The starting design was an antibody Fv that sat against strands and loops of a bacterial Ig-like domain-containing protein, using all three light-chain CDRs along with CDR-H2 and CDR-H3. All structures and outcomes described here were computed, not measured.

Target: MASCKVYVNVMAEFTKDGRLLPRSFIWKDGQVYEIQRVTDVRRAASLKAGGVGIRYTCIVNGRESHLFYEDNNMWFVEER

Starting design, numbered sequentially along each chain: VH: EVQLVQSGAEVKKPGASVKVSCKASGYTFTDYSMHWVRQAPGQGLEWIGGIDPEDGEAFYRRKFQGRVTMTADTSTSTVYMELSSLRSEDTAVYYCARVRGPDDLYFGYWGQGTLVTVSS VL: DVQVTQSPSSLSASVGDRVTITCRSSQSLTMAGIFTFLSWYLHKPGKAPQLLIYEASKRASGVPDRFSGSGSGTDFTLTISSLQPEDFATYYCQQDRRLPLTFGQGTKVEIK

Folding the sequences together gives this model.
Amino acid sequence: MASCKVYVNVMAEFTKDGRLLPRSFIWKDGQVYEIQRVTDVRRAASLKAGGVGIRYTCIVNGRESHLFYEDNNMWFVEER
Amino acid sequence: EVQLVQSGAEVKKPGASVKVSCKASGYTFTDYSMHWVRQAPGQGLEWIGGIDPEDGEAFYRRKFQGRVTMTADTSTSTVYMELSSLRSEDTAVYYCARVRGPDDLYFGYWGQGTLVTVSS
Amino acid sequence: DVQVTQSPSSLSASVGDRVTITCRSSQSLTMAGIFTFLSWYLHKPGKAPQLLIYEASKRASGVPDRFSGSGSGTDFTLTISSLQPEDFATYYCQQDRRLPLTFGQGTKVEIK
């Protein structure tokens, strides 16, 4: 099944050691979801996305979620 | 061991179509996108497009849109590229190439290449 | 589209020479300060291309340590520290930040 991008507003931290880490996001329901921790950060390129993003594996409400960062400073979640 | 084995060389006339196959082995076929890259005589490498074999969705470079079709057959672990309305400038070696990892769009594994010659 | 351009188009060198090839991109290939979207290939006539360097600086499996990659943003370099007879080939850079995937025009390294 095809996934689609859902663009979200993200509060992110630019750390003093040069990392970019998301801290919370506003889902399409208008609610703020706090990111309890980031467990993985990697390049994630896909044909469906038309190229590359950075995938953050996040723990949100005790569940694993993927949050994607694009080169235009936009952030999205994939919804199936 | 990852292997990509392509079908043999083709000689075609202008206006015809060619279908090149790429049989994959040594890995989980549906976990990695497969791409086609060609090199015409005296030219560099040119990406044609790629396919996600999990759902069969393909993406093509604009100049090939409308002339190329990529398909995947999961039962035989084979990807096909068909190029129609052939012209002499389509004479090239065509490579299938698999991405290194599932989240990459650069190529760690390549087929041996298939020469397609288009001449009157 | 993201264009990548190599320099030089060709060069002549002897076994043992240090060889440097550059690749320049029309758009930045670095994201989040540290992730890069540039790879290098070696290509000999009659053979398939071979991945040498991925993510600007990481050597692919089985690639000798005389090959190294560096750079960020729009400017990238492939260096061969001591050229060997098997290194006479054409080298390509490739970006994977955006579709369409694009290759540099190639740099042919020839025996002097």

Target Arg43 lay amid light-chain Phe35, Phe37 and Glu55, forming salt bridges with light-chain Asp96 and heavy-chain Asp104. Light-chain Met31 and Phe35 covered target Ile54, while light-chain Arg97 and Arg98 paired with target Asp71. In the target loop following Arg43, Leu47 met heavy-chain Phe59 and Leu105 and light-chain Leu99, and Lys48 paired with heavy-chain Glu57.

In round 1, light-chain Met31Ile/Arg97Trp was disfavored by the calculation relative to the start. It replaced a flexible CDR-L1 side chain lying on target Ile54 and Tyr69 and removed a CDR-L3 charge facing target Asp71. No reliable pose emerged, and neither substitution could be blamed alone.

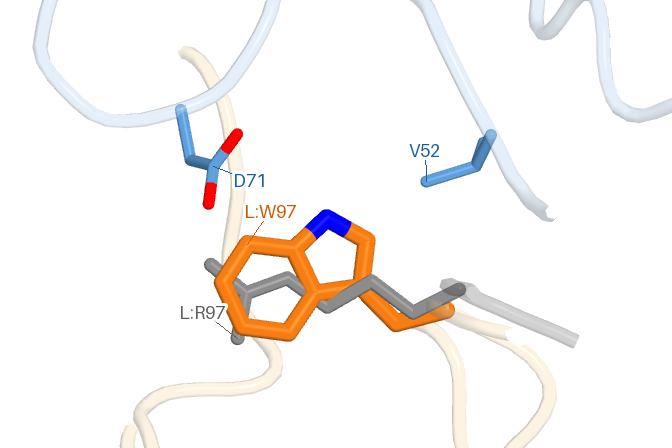
Light-chain Arg97Trp beside target Val52 and Asp71, with the old side chain gray, the new one orange and target residues blue. Throughout, dashed lines are the polar contacts of just the one model drawn; some don't hold up in repeat predictions, and the text doesn't count them.

Round 2, light-chain Phe37Leu/Arg97Tyr, was superior by the score and became the running best. Leu37 kept the contact with target Arg43 but not Val52, while Tyr97 gave up the salt bridge to target Asp71 and the backbone hydrogen bond to Val52. Elsewhere, light-chain Ala32 gained a backbone hydrogen bond with target Leu20, and heavy-chain Asp104 lost its salt bridge. A better seating of CDR-L1 may have outweighed the losses.

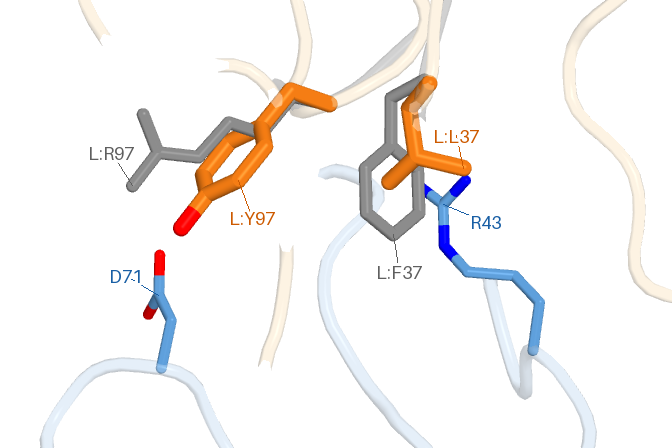
Light-chain Phe37Leu/Arg97Tyr near target Arg43 and Asp71, with the old binder laid onto the new pose.

Light-chain Gly33Tyr, in round 3, was inferior by the score. The glycine had only grazed target Gly18 and Arg19, whereas the ring lay against target Phe14, Gly18 and Leu20. Neighboring light-chain Ala32, however, lost both its packing and its hydrogen bond with Leu20, suggesting that this backbone pairing was worth more than added bulk.

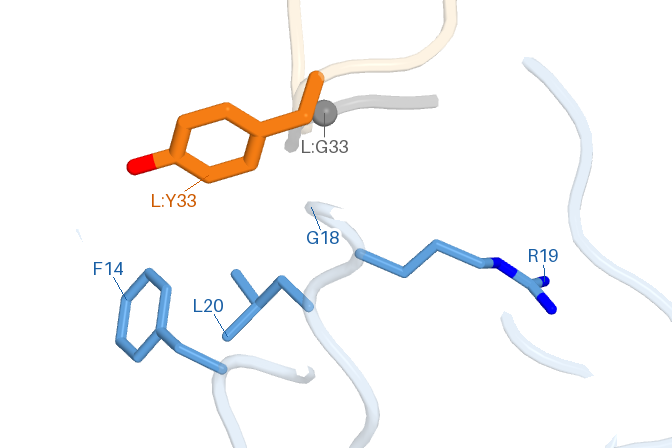
Light-chain Gly33Tyr with target Phe14, Gly18, Arg19 and Leu20.

Round 4 combined heavy-chain Phe59Ile with light-chain Asp96Trp and was strongly disfavored by the calculation. Phe59 had covered target Leu47 and Lys48, and Asp96 had held target Arg43 through a salt bridge and a backbone hydrogen bond. A bulky neutral ring plausibly suited that arginine poorly, but the variant could not be placed confidently, and Ile59 may have contributed.

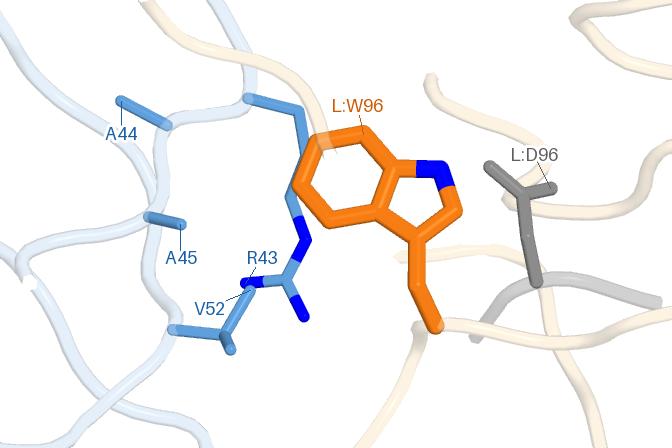
Light-chain Asp96Trp with target Arg43, Ala44, Ala45 and Val52.

In round 5, light-chain Met31Val scored about level with the running best and was not kept. Valine preserved the contacts with target Val52 and Ile54 and added Tyr69, so a smaller hydrophobic residue appeared sufficient for this patch.

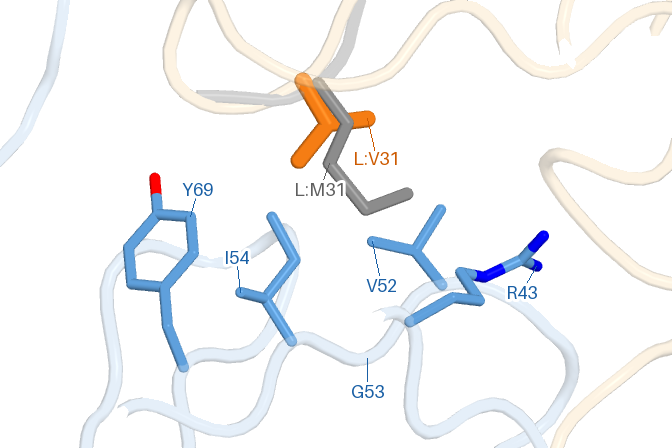
Light-chain Met31Val near target Val52, Ile54 and Tyr69.

Heavy-chain Asp103Val with light-chain Met31Trp, in round 6, was far inferior by the score. Asp103 in CDR-H3 had rested on target Ala44, and Met31 on target Val52 and Ile54. Tryptophan may have been too large where methionine and valine fitted, though no dependable pose was available and the two effects were not separated.

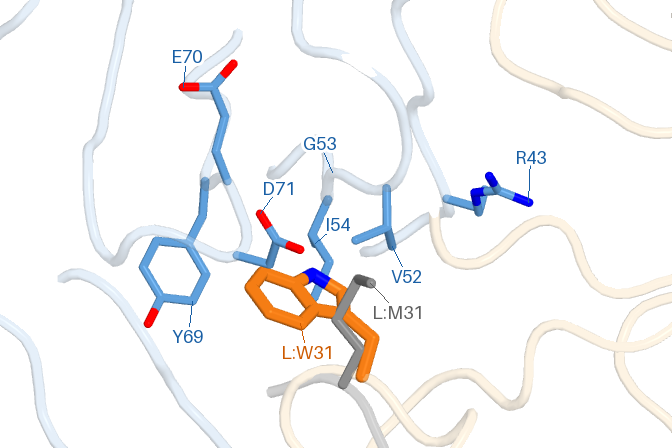
Light-chain Met31Trp amid target Val52, Ile54, Tyr69 and their neighbors.

The calculation strongly disfavored round 7, light-chain Met31Ile/Phe35Lys. Phe35 had spanned target Val41, Arg42, Arg43 and Ile54, and a lysine there would bring positive charge to hydrophobic residues and two arginines. The new pose was uncertain, however, and Ile31 had now appeared in two disfavored pairs.

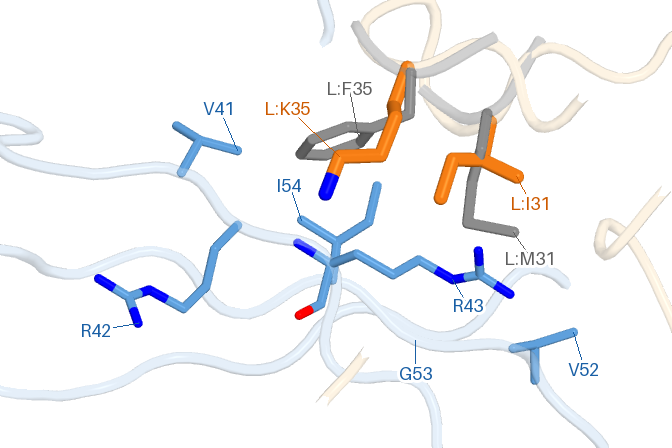
Light-chain Met31Ile/Phe35Lys laid onto the earlier design's pose, near target Val41 to Arg43 and Val52 to Ile54.

Round 8, heavy-chain Phe59Leu with light-chain Asp96Glu, was inferior by the score. Glutamate retained both interactions with target Arg43, whereas Leu59 lost target Lys48 and only brushed Leu47. Reduced CDR-H2 packing was the more visible cost, although the longer acid could not be cleared.

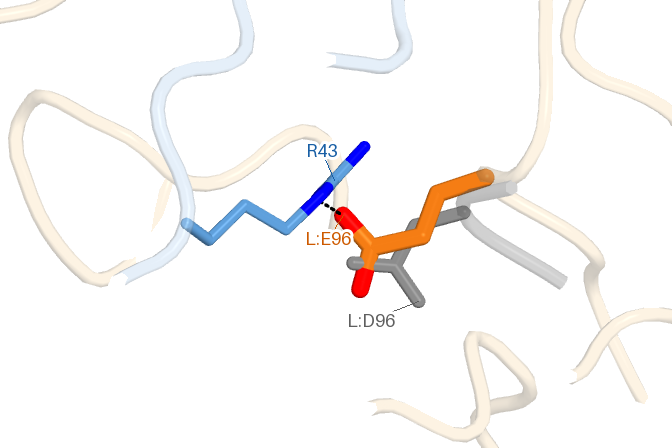
Light-chain Asp96Glu beside target Arg43.

In round 9, heavy-chain Gly50Leu with light-chain Tyr97Phe left the score essentially unchanged and was set aside. Leu50 reached target Leu47, which glycine had scarcely touched, and Phe97 settled against target Asp71. Heavy-chain Glu57 lost its salt bridge to target Lys48, perhaps offsetting those gains.

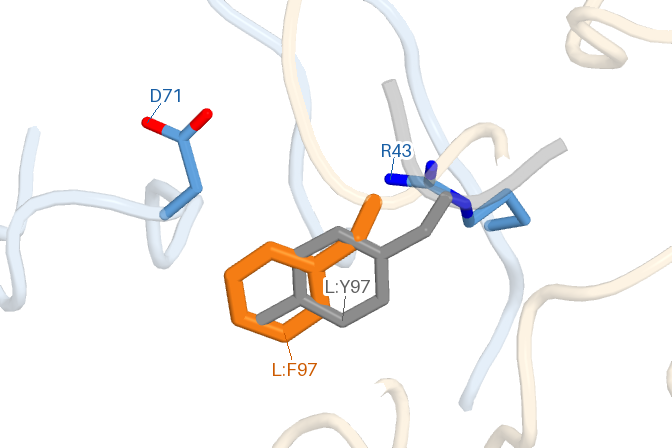
Light-chain Tyr97Phe with target Arg43 and Asp71.

Light-chain Phe35Leu, in round 10, was neither favored nor disfavored, so the running best stood. Leucine lost contact with target Arg43 but still covered Val41, Arg42 and Ile54, implying that these strands did not require an aromatic partner.

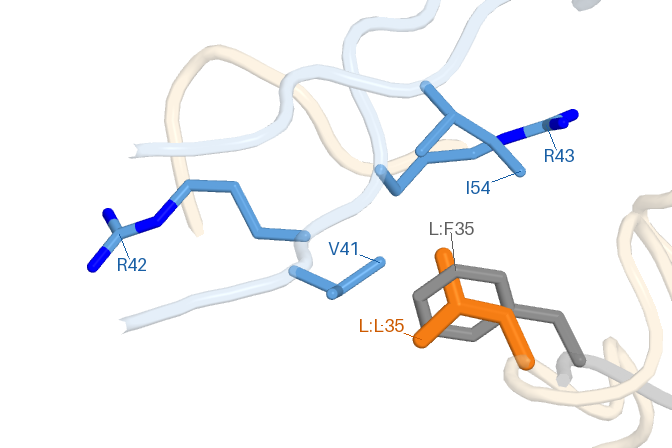
Light-chain Phe35Leu against target Val41, Arg42, Arg43 and Ile54.

Round 11, heavy-chain Arg100Gly, was favored by the calculation and carried forward. Neither residue at this CDR-H3 position touched the target consistently, so contacts did not explain the gain. Greater loop freedom, or less positive charge near a basic site, were possible reasons.

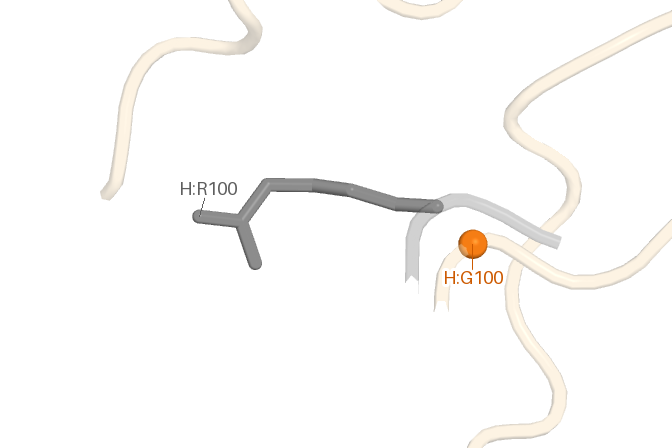
Heavy-chain Arg100Gly, with no target residue close enough to draw.

Heavy-chain Gly50Pro, in round 12, roughly tied with the new running best and was not adopted. Proline packed against target Leu47, but heavy-chain Phe59 shifted from target Leu47 and Lys48 to target Gly50. As with leucine, filling this space seemed to trade one contact for another.

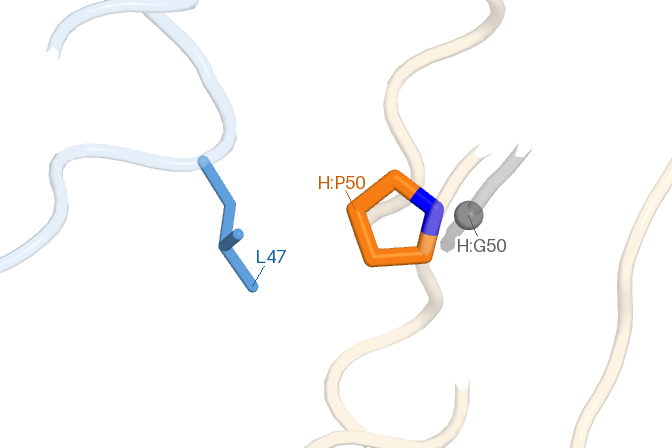
Heavy-chain Gly50Pro beside target Leu47.

Round 13, the light-chain reversion Leu37Phe, was far inferior by the score. Leucine had lain against target Arg43, and restoring the ring left no trustworthy pose. Since phenylalanine had been accommodated in the starting design, the preference for leucine may have depended on the substitutions made since.

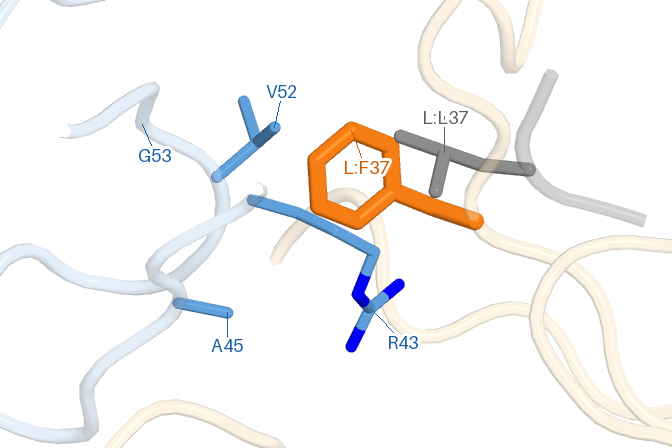
Light-chain Leu37Phe with target Arg43, Ala45, Val52 and Gly53.

In round 14, heavy-chain Gly101Thr with light-chain Phe35Leu was favored by the calculation and became the running best. Thr101, like the glycine, made no lasting target contact, and Leu35 covered the same residues as phenylalanine. Target Arg43 gained packing from heavy-chain Asp104 and a backbone hydrogen bond with light-chain Tyr97, while losing its salt bridge to light-chain Asp96. Because Phe35Leu alone had been neutral in an earlier background, threonine may have helped by reshaping CDR-H3, but it was never tested alone.

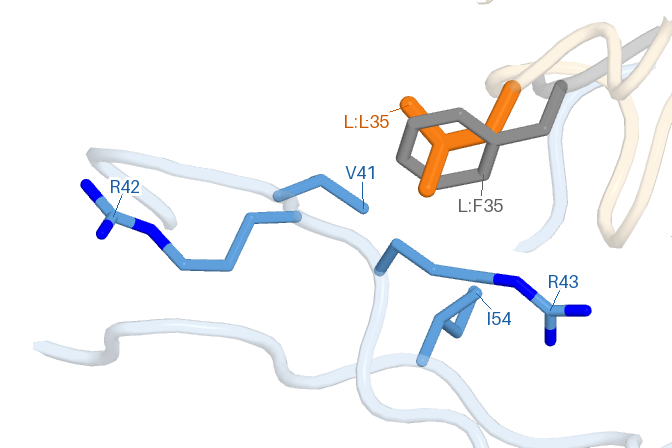
Light-chain Phe35Leu alongside target Val41 to Arg43 and Ile54.

Round 15, light-chain Leu37Gln/Arg98Tyr, was strongly disfavored by the calculation. Gln37 still met target Arg43, but Tyr98 lost the arginine's packing on target Val52 and its salt bridge to Asp71. Heavy-chain Asp103 also let go of target Ala44 and Ala45. Losing the remaining charge partner of Asp71 was a plausible cause, though the polar glutamine may have shared in it.

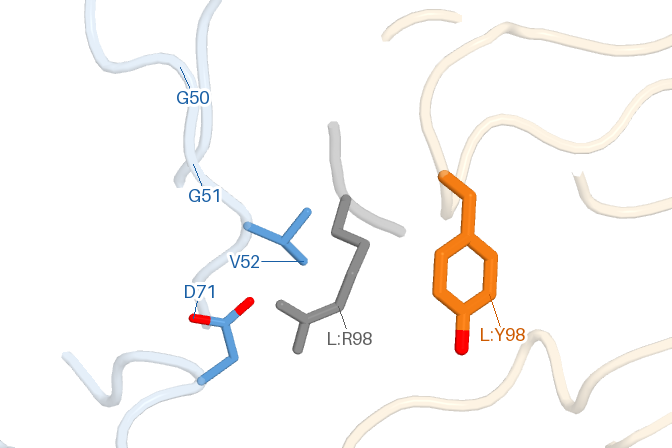
Light-chain Arg98Tyr with target Gly50, Gly51, Val52 and Asp71.

The best design overall came from round 14 and carried heavy-chain Arg100Gly/Gly101Thr and light-chain Phe35Leu/Phe37Leu/Arg97Tyr. It was far superior to the start by the score, with a confidently predicted interface.

Final design: VH: EVQLVQSGAEVKKPGASVKVSCKASGYTFTDYSMHWVRQAPGQGLEWIGGIDPEDGEAFYRRKFQGRVTMTADTSTSTVYMELSSLRSEDTAVYYCARVGTPDDLYFGYWGQGTLVTVSS VL: DVQVTQSPSSLSASVGDRVTITCRSSQSLTMAGILTLLSWYLHKPGKAPQLLIYEASKRASGVPDRFSGSGSGTDFTLTISSLQPEDFATYYCQQDYRLPLTFGQGTKVEIK

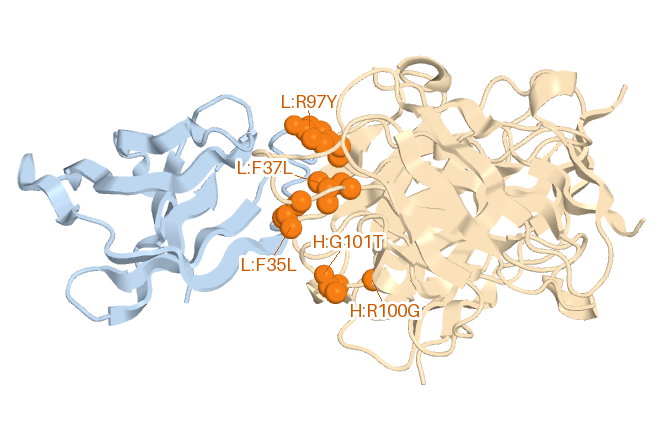
The whole final complex, with the target pale blue, the binder pale orange and side chains that differ from the start as orange spheres.

Against this target, the predictions favored moderately sized hydrophobic residues in light-chain CDR-L1: methionine or valine at 31 over target Val52 and Ile54, leucine or phenylalanine at 35 along the target's Val41 strand, and leucine at 37 against target Arg43. They also favored light-chain Gly33, which left Ala32 paired with the backbone of target Leu20. In CDR-L3, the preferred set was Asp96 at target Arg43, with Tyr97 and the positively charged Arg98 at target Asp71. On the heavy-chain side, it was aromatic Phe59 over target Leu47 and Lys48, acidic Asp55 and Glu57 beside that lysine, Asp103 along target Ala44 and Ala45, and Gly100 and Thr101 out of direct contact.

Extra bulk brought no predicted benefit at heavy-chain 50 and was disfavored at light-chain 33 and 37. On the weaker evidence of paired substitutions, the predictions also argued against replacing heavy-chain Phe59 with an aliphatic residue or Asp103 with valine and, at light-chain positions, against isoleucine or tryptophan at 31, lysine at 35, glutamine at 37, tryptophan at 96 or 97, and loss of the charge at 98.